Side-chain edits in a minibinder against a phycobilisome protein

The starting design is a 64-residue minibinder whose two helices lie against a mostly helical surface of a phycobilisome protein from Oscillatoriales. All structures here are predicted, and each effect comes from comparing modelled interfaces, not from measurement.

Target sequence: MHPELLSLLETAEQRYLEPKEIELYRRHAASLNRRLQTYELLREQETNIFQAIADGLVKILPNESEQNLERCLKYWLLIVRYSATAMLINDLSYLQNRLQDWVKGFLETYETYQIDVQIYELLMQESTNHLSPDDLRLLEPVFQKAKDLIIPTETGNS

Starting design: RDSRERRRRAAYLRRLRVARMRALRRFVEGGADWDDDDWIDELRELLDELEEFLDEDEEIARRR

Predicted structure:
Amino acid sequence: MHPELLSLLETAEQRYLEPKEIELYRRHAASLNRRLQTYELLREQETNIFQAIADGLVKILPNESEQNLERCLKYWLLIVRYSATAMLINDLSYLQNRLQDWVKGFLETYETYQIDVQIYELLMQESTNHLSPDDLRLLEPVFQKAKDLIIPTETGNS
Amino acid sequence: RDSRERRRRAAYLRRLRVARMRALRRFVEGGADWDDDDWIDELRELLDELEEFLDEDEEIARRR
Repeated sequence: MHPELLSLLETAEQRYLEPKEIELYRRHAASLNRRLQTYELLREQETNIFQAIADGLVKILPNESEQNLERCLKYWLLIVRYSATAMLINDLSYLQNRLQDWVKGFLETYETYQIDVQIYELLMQESTNHLSPDDLRLLEPVFQKAKDLIIPTETGNS
Repeated sequence: RDSRERRRRAAYLRRLRVARMRALRRFVEGGADWDDDDWIDELRELLDELEEFLDEDEEIARRR
């Protein structure tokens, strides 16, 4: 949930909103309606995207066990769903809170770096195949945030 | 003069806020259930209902 929108709703409990507060709410609401279109499209395309990711992953990593690939695909499915929600409510901290608390123990238990890199690359490629540029513009910041949280290897190496 | 009406509006808005927060909390607490359409429909309903209430706030502000 966007913190500013929550604050406006809490204020409305106490008093009528002022004209500037109403304008700010309506700006958030219009943004949310647009983002909902992209969210629903991503949900419609999820199976097609992840089937293509799975097919590519088996080809790129033929020596990885199917159990490891499937395990990673399952949590990347949840990562994409959390990312879609973060995009919808325009709140990257939602994604950080969900991913840091939820998957941290899993990533520390299994060595998944190579699989995660390939899934992310395939995700971006297949998203381009199934979504419009306008939809991708909304999703790219949250997908990049998810990458930074899950695959933290490109920072500090210049 | 307008204190009784203000109290009724505050009580109504408090109920609306609780319902909206509860819908969002259900999503947050239940995690990312992609197959659950209820929170998407609740979010759309939230936006429509809140817009109707804010039309009243705007009308009241215009009268003053």

Helix 1 runs along target Leu6, Ala12, Glu13 and Tyr16. In the connecting loop, binder Trp34 lodges among target Tyr39, Leu42, Arg43, Glu46, Arg81 and Ala84. Helix 2 covers target Tyr25, Leu32 and Leu36, with salt bridges alongside. Below, target residues are labelled as such, and all others belong to the binder. Each mutant is made from and compared with the working design, the best so far.

1. The first mutant changes Arg9 to Pro, Ala32 to Thr and Leu54 to Lys. Arg9 rests on target Tyr16 and Leu54 on target Leu17 and Tyr25, while Ala32 has no steady partner. The mutant ranks far worse and cannot be placed reliably. Proline may disrupt helix 1, but the three effects cannot be separated.

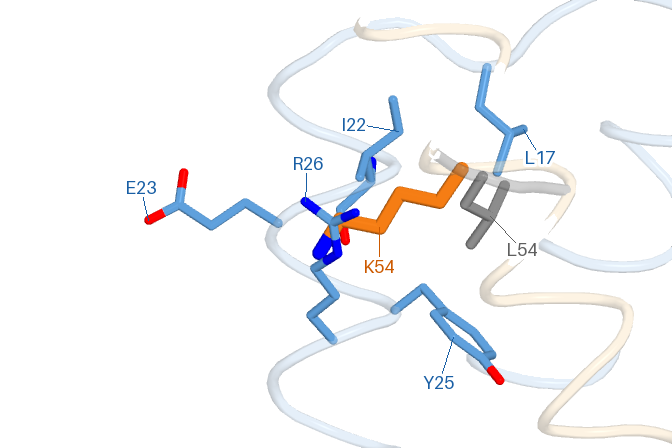
Leu54 to Lys, laid onto the earlier pose near target Leu17 and Tyr25, with the old side chain gray, the new one orange and target residues blue. Each close-up shows one of several predicted models, with close polar atoms joined by dashes; some don't hold up in repeat predictions, and the text doesn't count them.

2. Next come Leu50 to Gln, Asp57 to Leu and Ala61 to Gly. Leu50 touches target Leu9 and Tyr25, Asp57 meets target Tyr16, and Ala61 grazes target Pro19. Predicted binding is reduced. No dependable pose emerges; a polar group on a nonpolar patch or a helix-loosening glycine could be responsible.

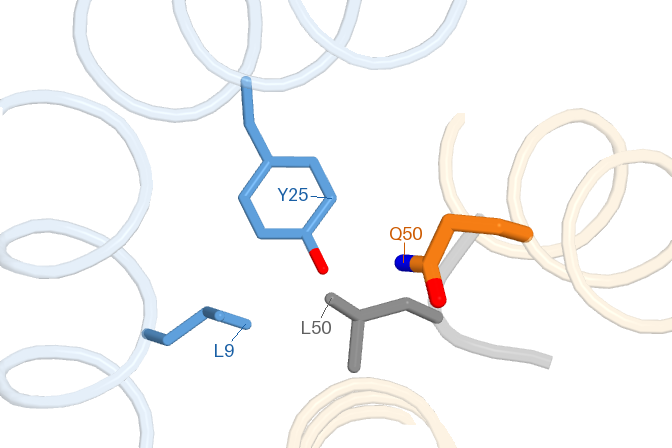
Leu50 to Gln beside target Leu9 and Tyr25.

3. Arg1 to Val is paired with Asp57 to Ala. Only the aspartate has a steady partner, target Tyr16. The calculation favors the pair, and both edits enter the working design. The binder shifts, bringing Ala57 onto target Ile22 and Phe53 onto target Ala12. Val1 stays free, so the likelier cause is a small nonpolar side chain suiting the isoleucine.

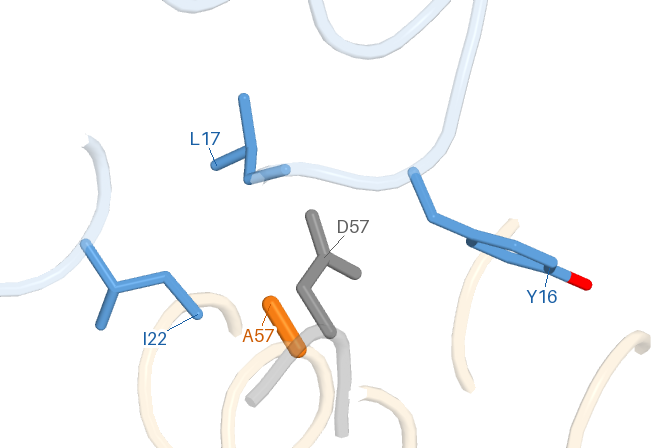
Asp57 to Ala with target Tyr16, Leu17 and Ile22.

4. Arg9 to Leu replaces a residue now hydrogen-bonded to target Tyr16. Predicted affinity is lower. Leucine finds no lasting contact, and its side chain cannot form that bond, which probably explains the loss.

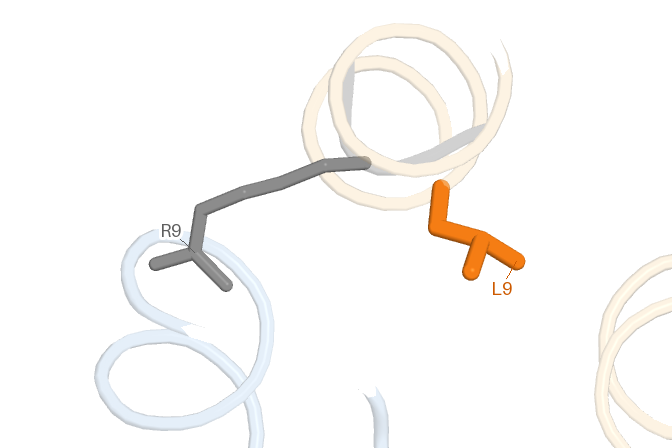
Arg9 to Leu, with the old binder laid onto the new pose.

5. Arg17 to Leu alters a residue that has no steady contact in the working design. This mutant ranks worse. Leu17 reaches target Tyr25, but the binder moves, parting Leu43 from target Leu88 and Phe53 from target Ala12. In this setting, the losses appear to outweigh the gain.

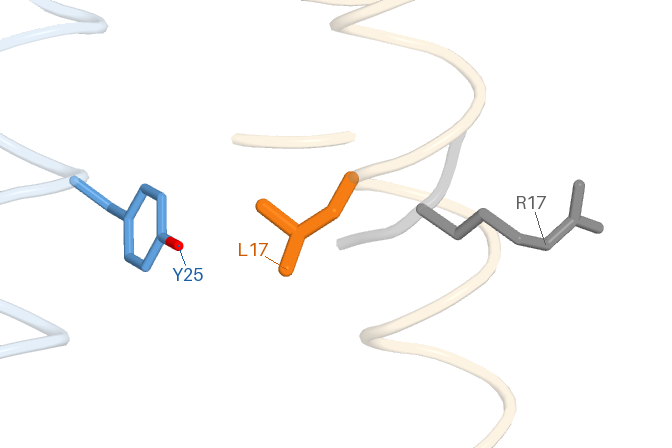
Arg17 to Leu beside target Tyr25.

6. This mutant combines Ala19 to Ile, Leu54 to Lys and Asp55 to Asn. Ala19 brushes target Leu9, Leu54 lies against target Ile22, Tyr25 and Arg26, and Asp55 forms a salt bridge with that arginine. Predicted binding is essentially unchanged, and the edits are not kept. Ile19 presses on target Leu9 and Lys54 retains target Tyr25 and Arg26, but the salt bridges from positions 51 and 55 disappear. Added packing may offset them. Lysine at 54 can evidently be tolerated, at least in this combination.

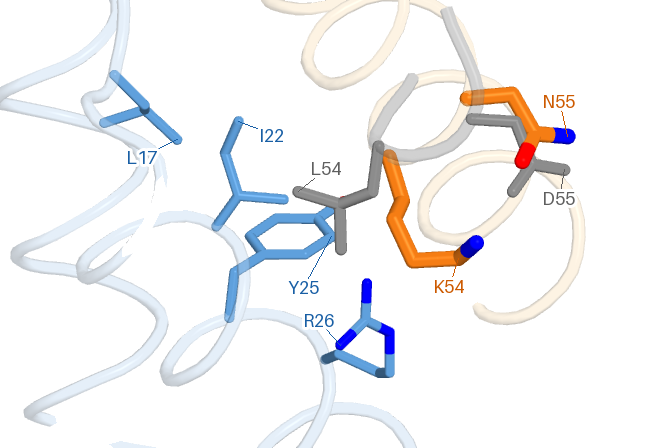
Leu54 to Lys and Asp55 to Asn near target Ile22, Tyr25 and Arg26.

7. Tyr12 to Trp, Ala23 to Lys and Ala57 to Phe enlarge three side chains. Tyr12 touches target Tyr16 and hydrogen-bonds to the backbone of target Ala12; Ala23 skims target Leu9, and Ala57 meets target Ile22. The combination is disfavored by the calculation. Crowding is plausible, but the pose is too uncertain to show where.

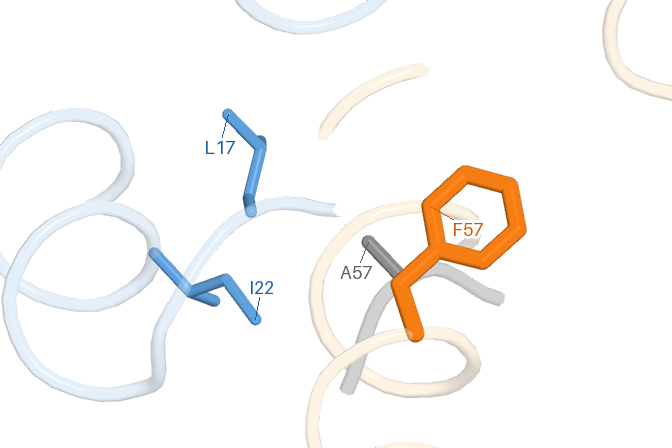
Ala57 to Phe, laid onto the earlier pose beside target Leu17 and Ile22.

8. Leu50 to Met, Glu51 to Gln and Phe53 to Leu all fall in helix 2. Leu50 now contacts target Leu5, Glu51 pairs with target Arg26, and Phe53 covers target Ala12 and Leu17. Predicted affinity is far lower, and the binder has no reliable placement. Removing a charge while reshaping two packing residues may undermine this whole stretch.

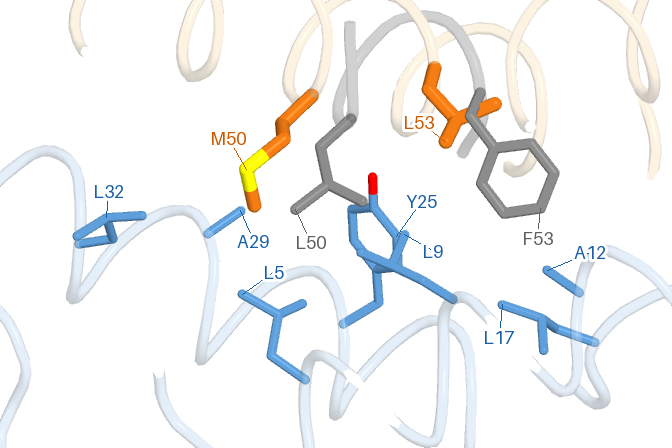
Leu50 to Met and Phe53 to Leu among target Leu5, Ala12, Leu17 and Tyr25.

9. Arg20 to Leu replaces a side chain that lies on target Leu9 and forms a salt bridge with target Glu13. The edit is predicted to boost binding greatly and joins the working design. Leu20 settles against target Leu5 and Leu6, and the shifted pose brings Leu13 onto target Ala12 and Glu13. This leucine-rich patch probably suits a hydrocarbon better than a charge, which is costly to withdraw from water.

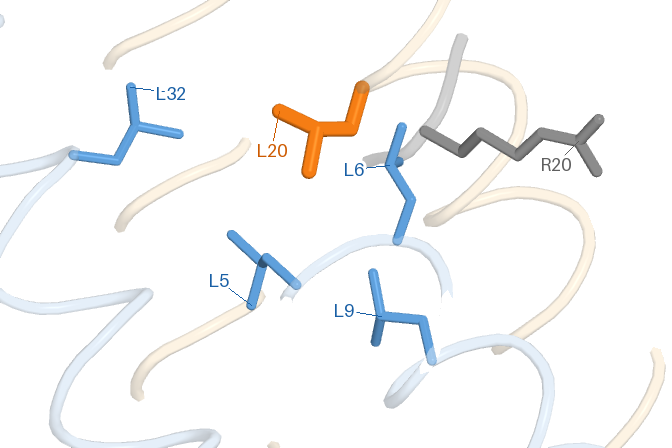
Arg20 to Leu near target Leu5, Leu6 and Leu9, with the old binder laid onto the new pose.

10. Leu20 to Ile changes the shape of the residue touching target Leu5 and Leu6. The mutant ranks worse. Ile20 only grazes target Leu9, suggesting that a side chain branched nearer the backbone fails to reach the same patch.

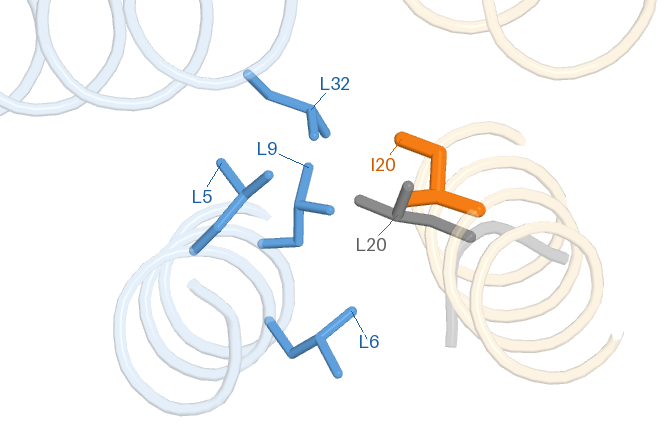
Leu20 to Ile with target Leu5, Leu6 and Leu9.

11. Arg17 to Leu returns, now alongside Leu20. Here the arginine contacts target Leu6, Leu9 and Glu10 and pairs with target Glu13. Predicted affinity is about the same, so Arg17 stays. Leu17 meets target Leu9 and Tyr25, and Arg6 engages target Glu13 and Gln14, while Arg9 and Leu13 lose contacts. The exchange seems roughly even.

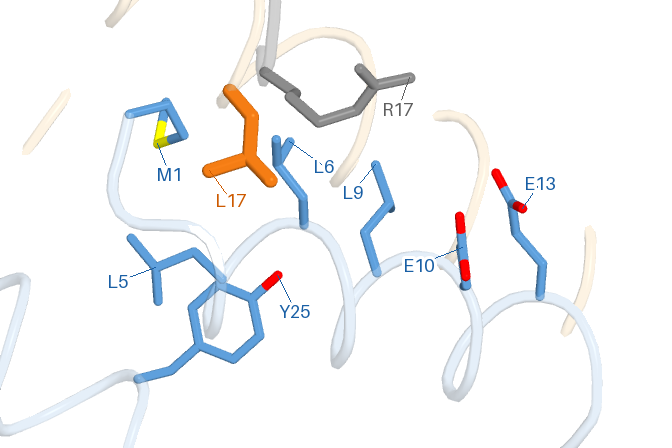
Arg17 to Leu among target Leu6, Leu9, Glu13 and Tyr25.

12. Arg17 to Leu is now joined by Asp2 to Ser and Ala57 to Glu. Arg17 has the contacts just described, Asp2 has no steady partner, and Ala57 touches target Ile22. Together they are predicted to diminish binding. Leu17 reaches target Met1, Leu9 and Tyr25, Ser2 brushes target Tyr16, and Glu57 remains on target Ile22. Comparison with mutant 11 implicates the added edits, perhaps the charge against isoleucine.

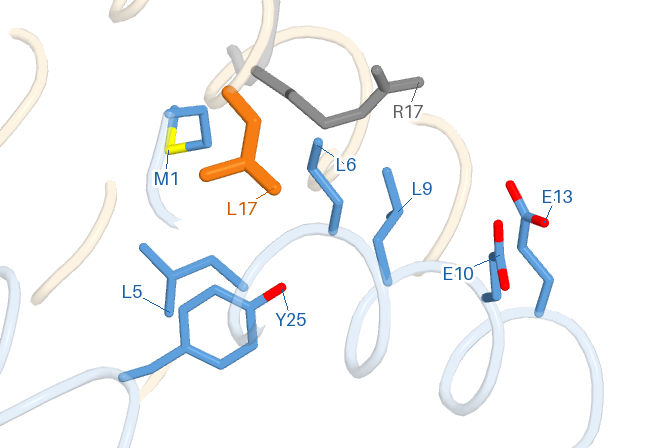
Arg17 to Leu with target Met1, Leu9 and Tyr25.

13. Arg17 to Leu is combined with Leu20 to Ile and Trp39 to Phe. Arg17 starts as before, Leu20 rests on target Leu5 and Leu6, and Trp39 has no stable contact left. Predicted binding is improved, and all three edits pass into the working design. Leu17 packs among target Met1, Leu9 and Tyr25, Ile20 skims target Leu32, and Phe39 meets target Leu88. Arg6 hydrogen-bonds to the backbone of target Glu13 and Gln14. Neither of the first two edits was favored alone, so the gain may come from Phe39 or from the combination.

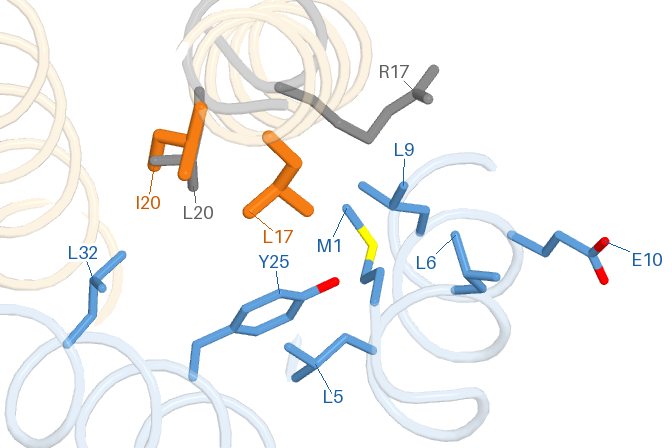
Arg17 to Leu and Leu20 to Ile near target Met1, Leu9, Tyr25 and Leu32.

14. Leu13 to Ala accompanies Trp34 to Gln. Leu13 lies on target Leu9 and Tyr25, while Trp34 occupies the site around target Tyr39 and hydrogen-bonds to target Glu46. The calculation strongly disfavors this mutant. Ala13 scarcely reaches target Leu9, Gln34 holds no steady contact, and Asp37 loses its salt bridge to target Arg43. Losing the broad indole ring is probably a major cost, although the shorter side chain at 13 may contribute.

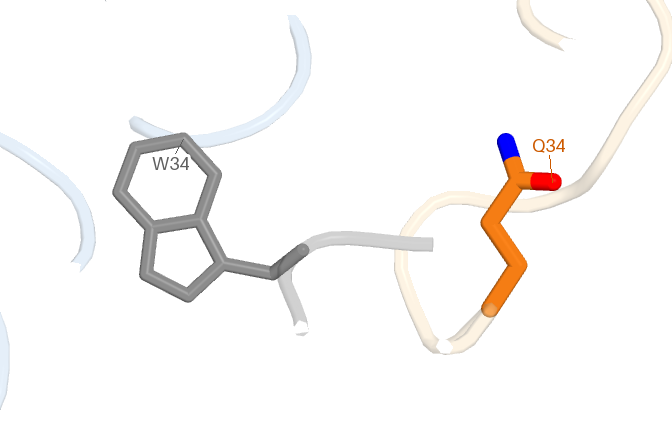
Trp34 to Gln, with the old binder laid onto the new pose.

15. Ile40 to Tyr enlarges a residue touching target Leu36, Tyr39 and Glu40. It ranks about level and is not carried forward. Tyrosine keeps those partners and adds target Arg43, but Trp34 loses its hydrogen bond to target Glu46, possibly cancelling any benefit.

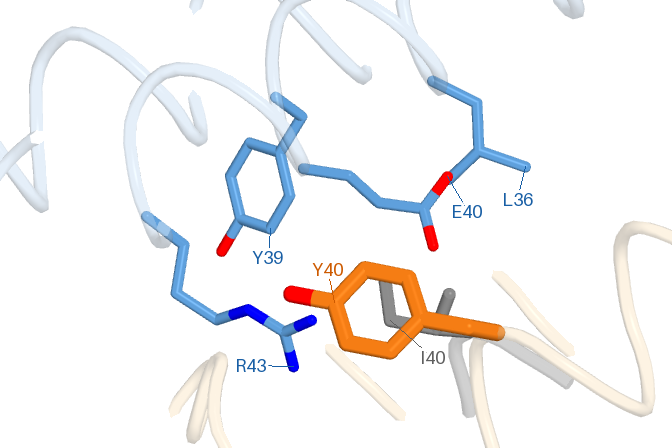
Ile40 to Tyr with target Leu36, Tyr39, Glu40 and Arg43.

16. Glu58 to Asp shortens a side chain that touches target Ile22, pairs with target Arg26 and sits near the like charge of target Glu23. Predicted binding hardly changes, and Glu58 remains. Aspartate keeps only the salt bridge, so lost packing may balance reduced repulsion.

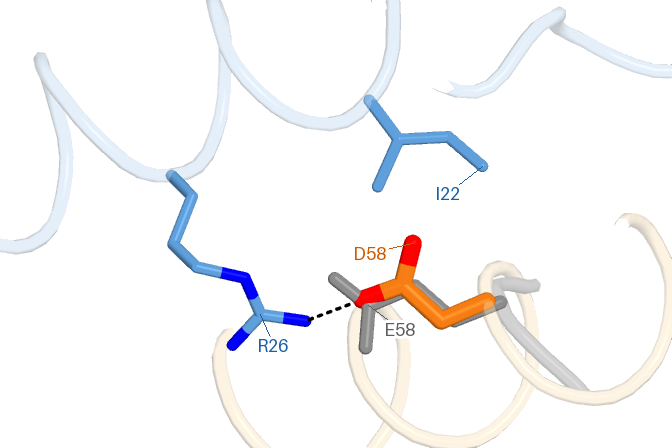
Glu58 to Asp beside target Ile22 and Arg26.

The best design overall is mutant 13, which ranks far better than the start. It carries Arg1 to Val, Arg17 to Leu, Arg20 to Ile, Trp39 to Phe and Asp57 to Ala.

Final design: VDSRERRRRAAYLRRLLVAIMRALRRFVEGGADWDDDDFIDELRELLDELEEFLDEAEEIARRR

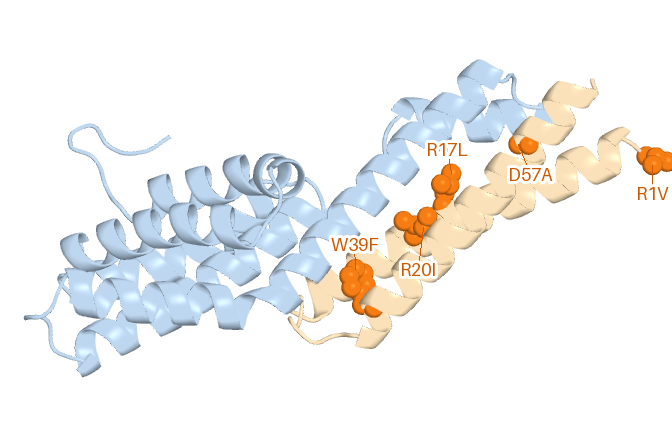
The final complex, with the target pale blue, the binder pale orange and side chains that differ from the start as orange spheres.

Against this target, the predictions favor nonpolar side chains at binder positions 13, 17 and 20, facing the region around target Leu9 and Tyr25. These choices depend on context: Leu20 is preferred to isoleucine when Arg17 is present, and Leu17 with Ile20 is favored in a combination that also puts Phe39 on target Leu88. The modelled interface further rests on Trp34 in the site around target Tyr39, isoleucine or tyrosine at 40, leucines along helix 2, and a small alanine at 57 against target Ile22. Polar contacts border this core, with Arg6 bonding to the target backbone and acidic residues meeting target Arg26 and Arg43. The predictions disfavor leucine at 9, as well as combinations that put proline or glycine in a helix, add bulk or charge at 57, replace Leu50 and nearby residues, or remove Leu13 and Trp34 together.